Researcher: A phenylalanine, set just before a proline on a strand, stands out at this site on a DUF2922 domain-containing protein from Staphylococcus.

The target sequence is: MSKTLELAFKTNLNKTAKLQFPQVNVAVSEADAKAAMDNIIKLNILQPTAGTPIKATSAKLIDVTSTTLFETK

The starting minibinder is: SDSKKLMAFMVIYQIFGPNYSFKEYEELADILKSYYKKGDFEGLVDYVREELPDFSEEEIVKKAKKIRKVLKEMD

Here is the predicted structure of the unmutated complex.
């Protein structure tokens, strides 16, 4: 079962940028997530529409179960 | 646990999109690292172009530069 990793940053425009990475099937420690986010900020390599990331605010592993109640072709 | 590896996967996912499993991103990262270690930026650009044929040359080169920057940080 894979999970979605969600990273949230505060941007230079005082907005929140959230990035989601699905199908993560390895353990992600708090320390690794913080360091990865700090490197993303330092290297300025991701350009979210909400602005440039300047601070890491959260990292979440999201595990979702869904039940289809309705679907059209 | 490797924060630089996690960062590389995130950047590569942002560049190549959702068409790969996590295992395939590991293999992709190894291929890209091979071009970086050889100093073969033109080869890296060619590889990205073949994987992302719908993007302009300008976009392909920008993506290759981001990959090189991430791989340099892992080095």

Modeller: Every structure and binding outcome here is predicted from models of the two proteins together, and none is measured. Each mutant is built on the template, our best design so far, and compared with it.

Researcher: The starting binder has no reliable placement, so Q14 in its first helix has no known partners. What does Q14→Y do?

Modeller: Predicted affinity is essentially unchanged. The binder still finds no clear position, and the template stays.

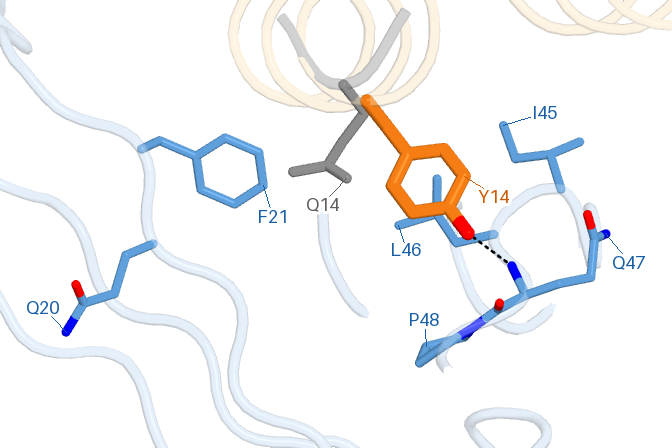
Q14→Y near target F21, L46 and Q47, with the old side chain gray, the new one orange and target residues blue. Throughout, dashed lines are the polar contacts of just the one model drawn; a bond that most other predictions lack is treated as absent in the text.

Researcher: And D2→M, in the same unplaced helix?

Modeller: This mutant is more likely to bind, by the model, and becomes the template. M2 rests against target V26 and D32. Removing a negative charge near D32 may relieve repulsion, while methionine adds nonpolar surface.

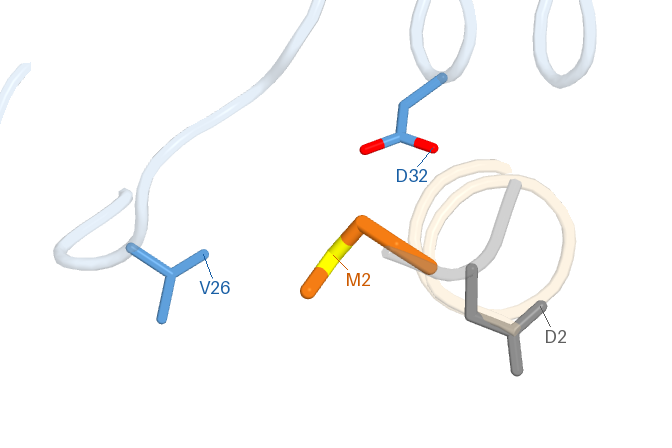
D2→M beside target V26 and D32.

Researcher: In the binder's second helix, F22 touches target F21 and V26. In its fourth, E73 forms a salt bridge with target K42 and touches L43. What about F22→I + E73→D?

Modeller: Predicted affinity decreases sharply, and the complex becomes uncertain. Losing the ring or shortening the acid could each contribute, but this pair cannot separate them.

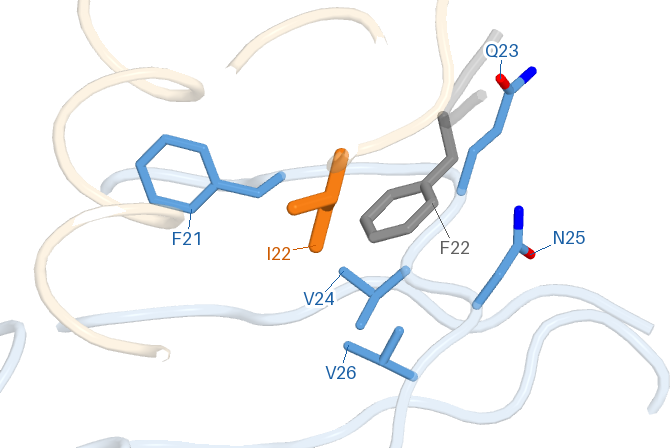
F22→I near target F21, V24 and V26.

Researcher: L6, in the binder's first helix, lies against target L5 and V28. How does L6→Y fare?

Modeller: It is expected to reduce affinity greatly. No dependable arrangement emerges, perhaps because a bulky ring with a hydroxyl fits poorly among those aliphatic side chains.

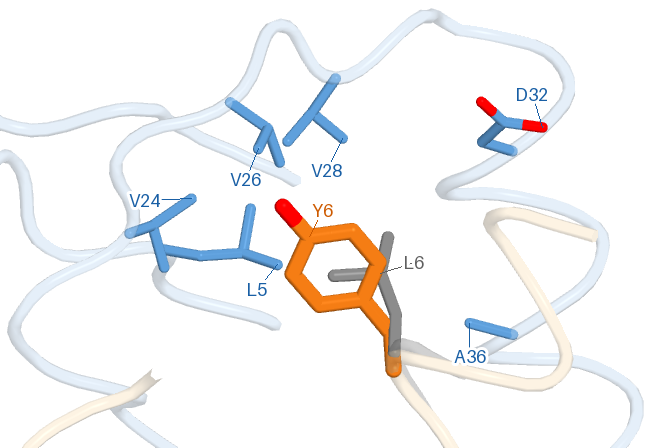
L6→Y among target L5, V28 and A36.

Researcher: Take F22→R + K66→A. F22 meets target F21 and V26, while K66, in the fourth helix, only grazes target I45 and Q47.

Modeller: Predicted affinity decreases. R22 makes a backbone hydrogen bond to target Q23 in place of the ring's packing, and A66 just brushes I45. The lost packing is a plausible cause, though neither swap is isolated.

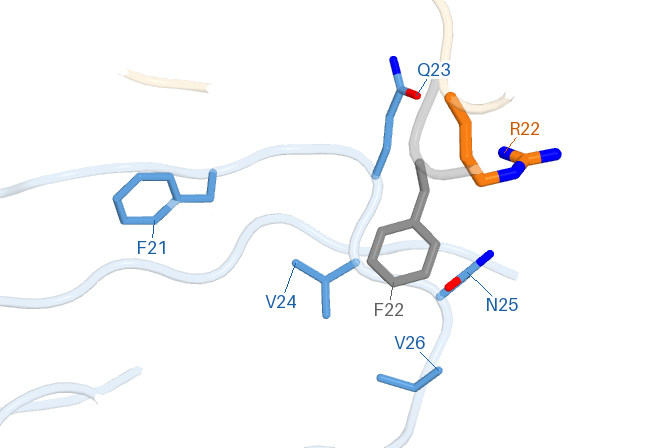
F22→R near target F21, Q23 and V26.

Researcher: What about L6→F, replacing the leucine against target L5 and V28 with a ring that has no hydroxyl?

Modeller: The mutant is much less likely to bind, by the model, and cannot be placed reliably. Since tyrosine behaves similarly, ring size or shape seems a better explanation than the hydroxyl.

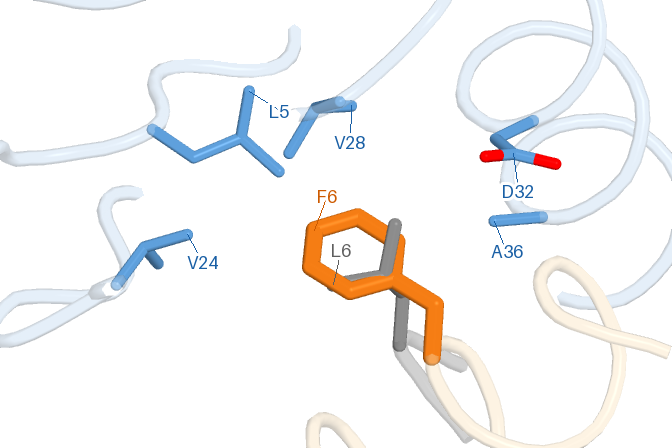
L6→F among target L5, V28 and A36.

Researcher: M2 touches target V26 and D32, and Y13, along the same helix, touches target F21 and P22. What follows from M2→N + Y13→F?

Modeller: The pair is expected to reduce affinity. N2 hydrogen-bonds to the backbone of target A27 and, through its own backbone, to D32. F13 keeps the tyrosine's partners. The new bonds may not repay methionine's lost packing, but the missing hydroxyl could also matter.

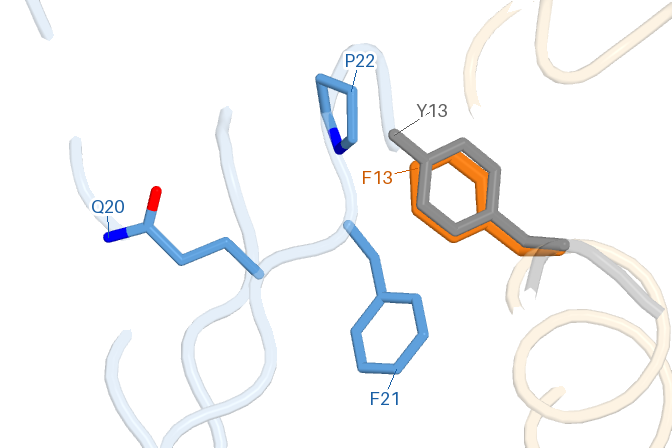
Y13→F beside target Q20, F21 and P22.

Researcher: And E73→D alone, where glutamate pairs with target K42 and leans on L43?

Modeller: Predicted affinity decreases, and the binder's position becomes unclear. Aspartate keeps the charge but may lack the reach. The drop is larger when F22→I accompanies it, suggesting that isoleucine carries its own cost.

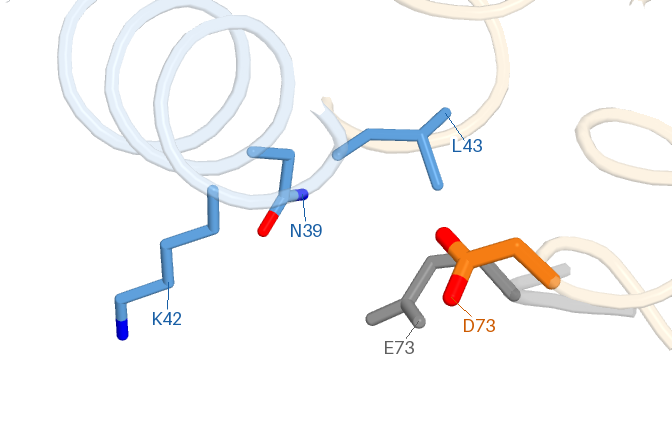
E73→D near target N39, K42 and L43.

Researcher: What does F22→Q do at the spot against target F21 and V26?

Modeller: By the model, the mutant is less likely to bind. Q22 only skims target Q23 and N25. Elsewhere, binder S3 loses target A35 and binder M7 loses A36, so the ring may help seat the first helix too.

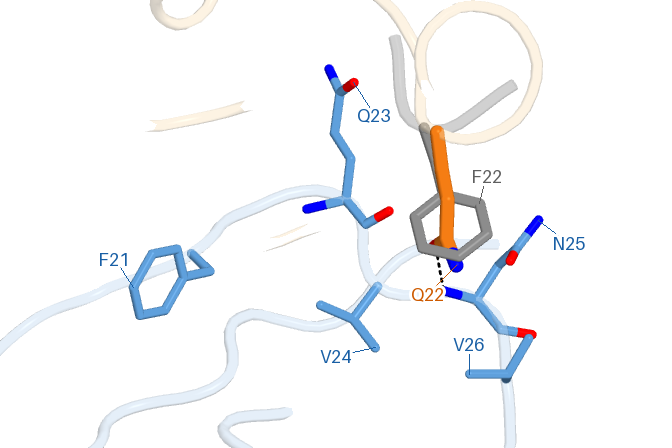
F22→Q near target F21, Q23, N25 and V26.

Researcher: Consider L6→A + E73→R. The leucine contacts target L5 and V28, and the glutamate contacts target K42 and L43.

Modeller: A large decrease in predicted affinity follows, with no trustworthy placement. Alanine may leave a hollow, and arginine may repel K42. Their separate effects are unknown.

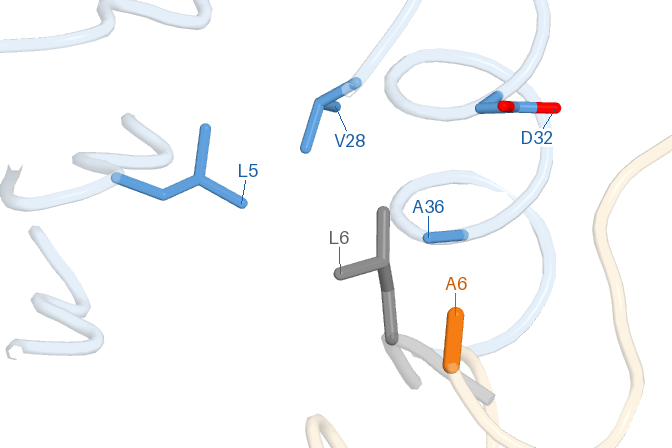
L6→A among target L5, V28 and A36.

Researcher: In the binder's first helix, M10 nestles among target L7, L19, F21 and I40, and Q14 touches target L46. What about M10→W + Q14→V?

Modeller: Together they are expected to reduce affinity severely, and the complex is unresolved. Tryptophan may overfill a space that suits flexible methionine, while valine's branching tends to disfavor helices. Either could be responsible.

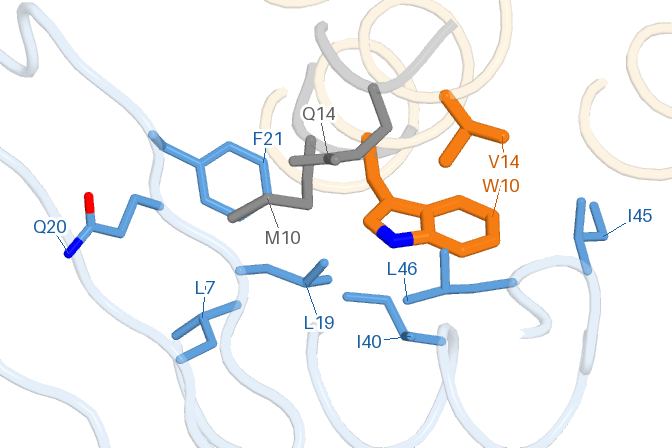
M10→W + Q14→V near target L7, L19, F21, I40 and L46.

Researcher: V70, in the binder's fourth helix, makes only glancing contact with target I45. What does V70→L do?

Modeller: Predicted affinity increases greatly, making this the template, with M2 retained. L70 itself still hardly reaches I45, but the first helix changes its contacts. Binder S3 gains a hydrogen bond to the backbone of target A36, M7 gains target I40, and M10 gains target F9. Meanwhile S3, M7 and Y13 let go of target A35, L43 and P22, respectively. Leucine may act indirectly, adjusting how the binder's helices fit together.

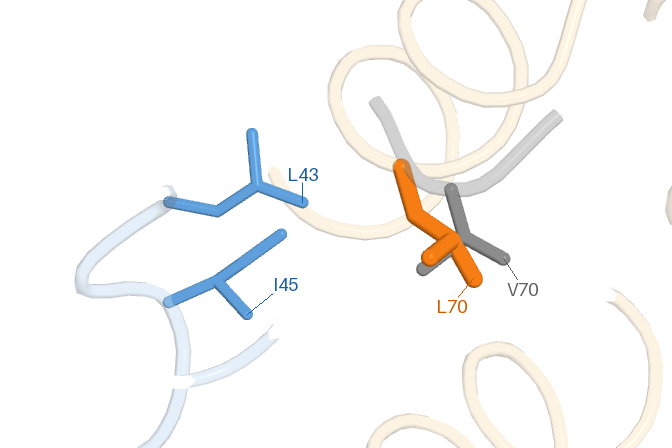
V70→L near target L43 and I45.

Researcher: How about V11→K + Y25→G? V11, in the first helix, sits against target I45, and Y25, in the second, against target F21.

Modeller: That mutant is far less likely to bind, by the model, and has no settled position. Lysine would bring charge to a nonpolar contact, while glycine removes a ring and may loosen its helix. Both are possible causes.

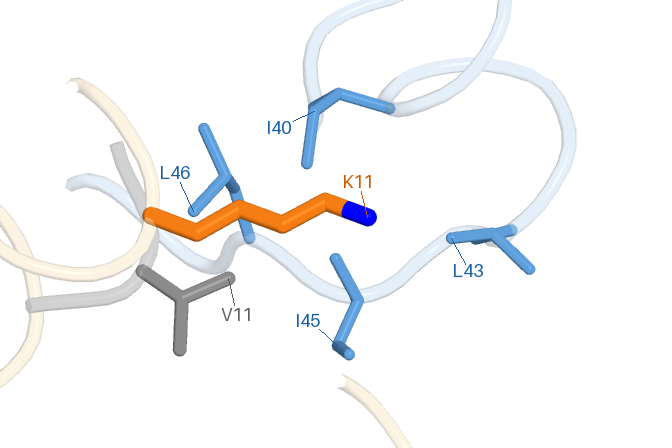
V11→K, with the mutant laid onto the earlier design's pose, near target I40, L43, I45 and L46.

Researcher: Binder Q14 now touches target L46 and Q47 and hydrogen-bonds to the Q47 backbone. Binder E73 touches just L43. What about Q14→D + E73→A?

Modeller: These swaps are expected to enhance affinity, and both enter the template. D14 keeps L46 and the backbone bond, and A73 keeps L43, although binder K66 loses a hydrogen bond to Q47. With its salt bridge already absent, E73 may be dispensable, and alanine suits helices. The contacts do not explain the gain or show which swap supplies it.

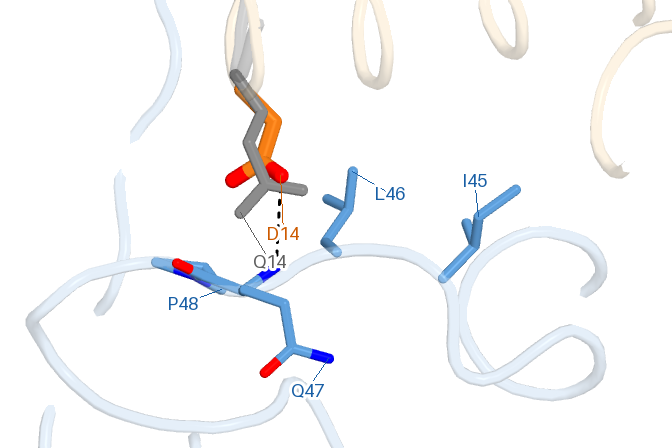
Q14→D beside target L46, Q47 and P48.

Researcher: What happens with L70→R, where leucine lightly brushes target I45?

Modeller: Predicted affinity decreases steeply, and no reliable complex forms in the model. A long, charged side chain may upset the helix packing that leucine seems to support.

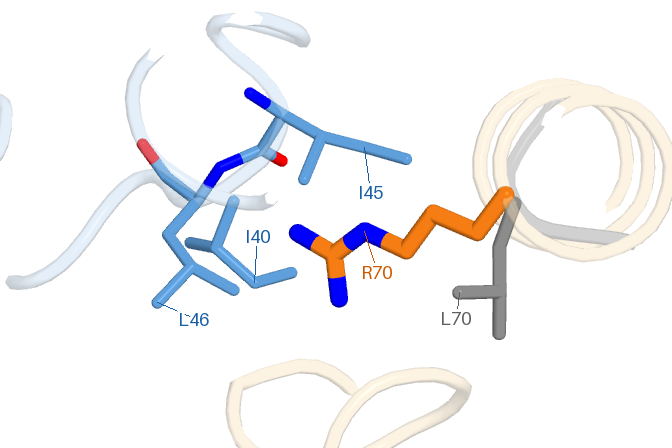
L70→R, with the mutant superimposed on the earlier design's pose, near target I40, I45 and L46.

Researcher: Binder Y13 lies against target L19 and F21, and S21, in a binder loop, touches target Q23. How does Y13→T + S21→W fare?

Modeller: By the model, it is much less likely to bind. T13 retains only F21, while W21 spreads over target S2, Q23 and N25. Binder S3 trades its bond to target A36 for contact with A35, M7 trades A36 for L43, and M10 loses target F9. Added loop contact apparently cannot offset a disturbed first helix, whichever swap disturbs it.

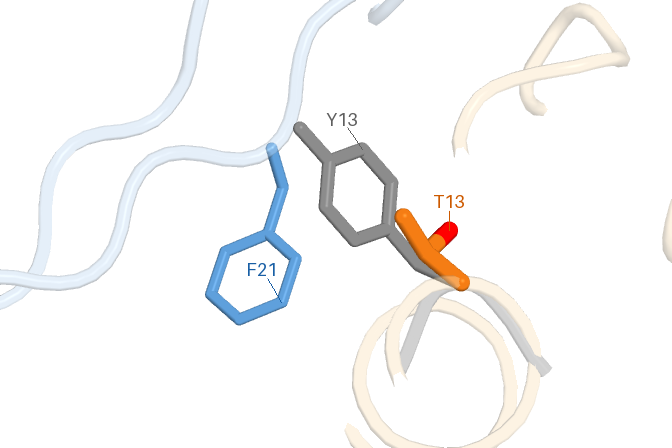
Y13→T beside target F21, with the old binder laid onto the new pose.

Researcher: M2 currently rests on target D32. What does M2→R do?

Modeller: It is expected to reduce affinity substantially. R2 touches D32 but forms no salt bridge. Binder S3 and M7 shift from target A36 and I40 toward A35 and L43, and binder F9 picks up target V24. The helix seems to sit less favorably, despite the opposite charges.

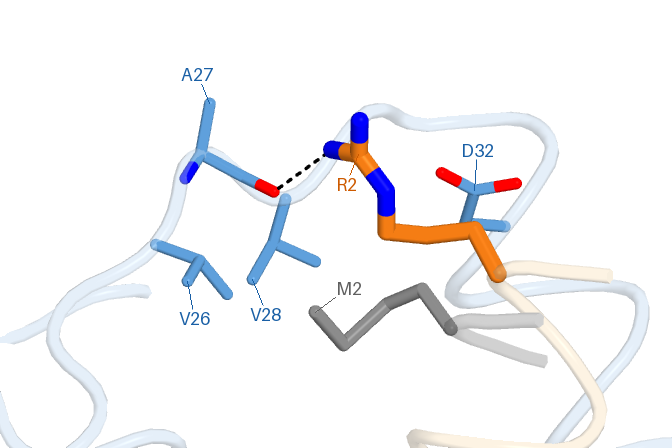
M2→R near target V26, V28 and D32.

Researcher: And M7→F? This first-helix methionine lies along target A36, N39 and I40.

Modeller: There is a large decrease in predicted affinity. F7 contacts target N39, I40, L43 and I45, leaving A36. Binder K66 loses I45, and binder K69 loses its hydrogen bond to the L43 backbone. The ring may crowd the fourth helix away.

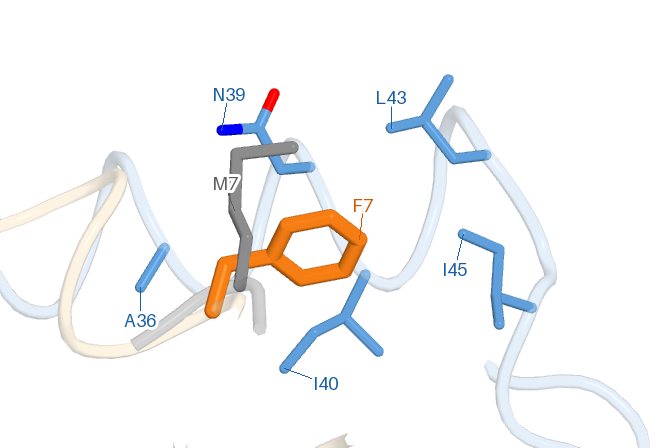
M7→F among target A36, N39, I40, L43 and I45.

Researcher: L6 now meets target L5, A33 and A36, while Y13 meets target L19 and F21. What about L6→F + Y13→E?

Modeller: This mutant is far less likely to bind, by the model. F6 touches target L5, V28, D32 and A36, and E13 keeps the tyrosine's partners. Binder M2 regains target V26, but M7 loses A36, and S3 touches A36 without its hydrogen bond. Phenylalanine alone is costly on an earlier template, and an acid against nonpolar residues may add a penalty.

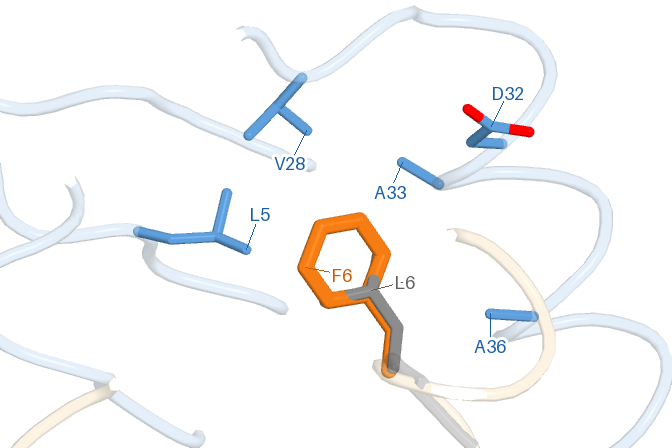
L6→F among target L5, V28, D32, A33 and A36.

Researcher: Which design comes out best overall?

Modeller: The template carrying D2→M + Q14→D + V70→L + E73→A. Its modelled interface is confident, and it is predicted to be far more likely to bind than the start.

Its sequence is: SMSKKLMAFMVIYDIFGPNYSFKEYEELADILKSYYKKGDFEGLVDYVREELPDFSEEEIVKKAKKIRKLLKAMD

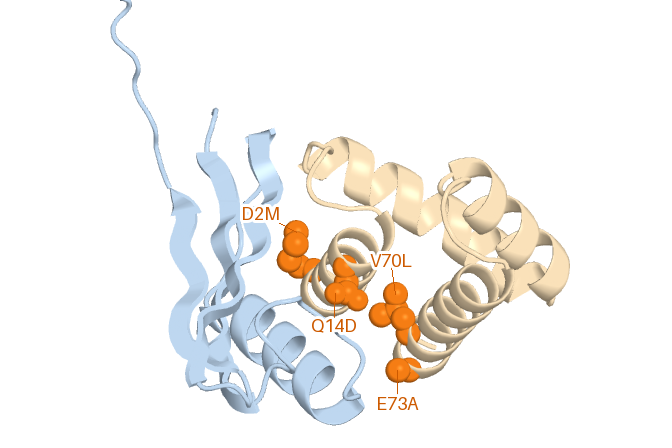
The whole final complex, with the target pale blue, the binder pale orange and side chains that differ from the start as orange spheres.

Researcher: So what does this target want from a binder?

Modeller: The predictions favor a helix laying nonaromatic, hydrophobic side chains between the target's strands and helix. Binder M10 is central, reaching target L7, F9, L19, M37 and I40 among others, with L6, M7 and V11 alongside and M2 against target D32. Around target F21 they favor aromatic rings, supplied by binder F9, Y13 and Y25, while F22 covers target V24 and V26. Some of these preferences rest only on contacts or paired swaps.

At the edges, binder S3, D14 and K69 hydrogen-bond to the target backbone, and D14 and A73 are favored as a pair. Leucine is preferred at binder position 70, apparently as support behind the interface. The predictions argue against rings at binder positions 6 and 7, arginine at 2 or 70, and giving up the ring at 22.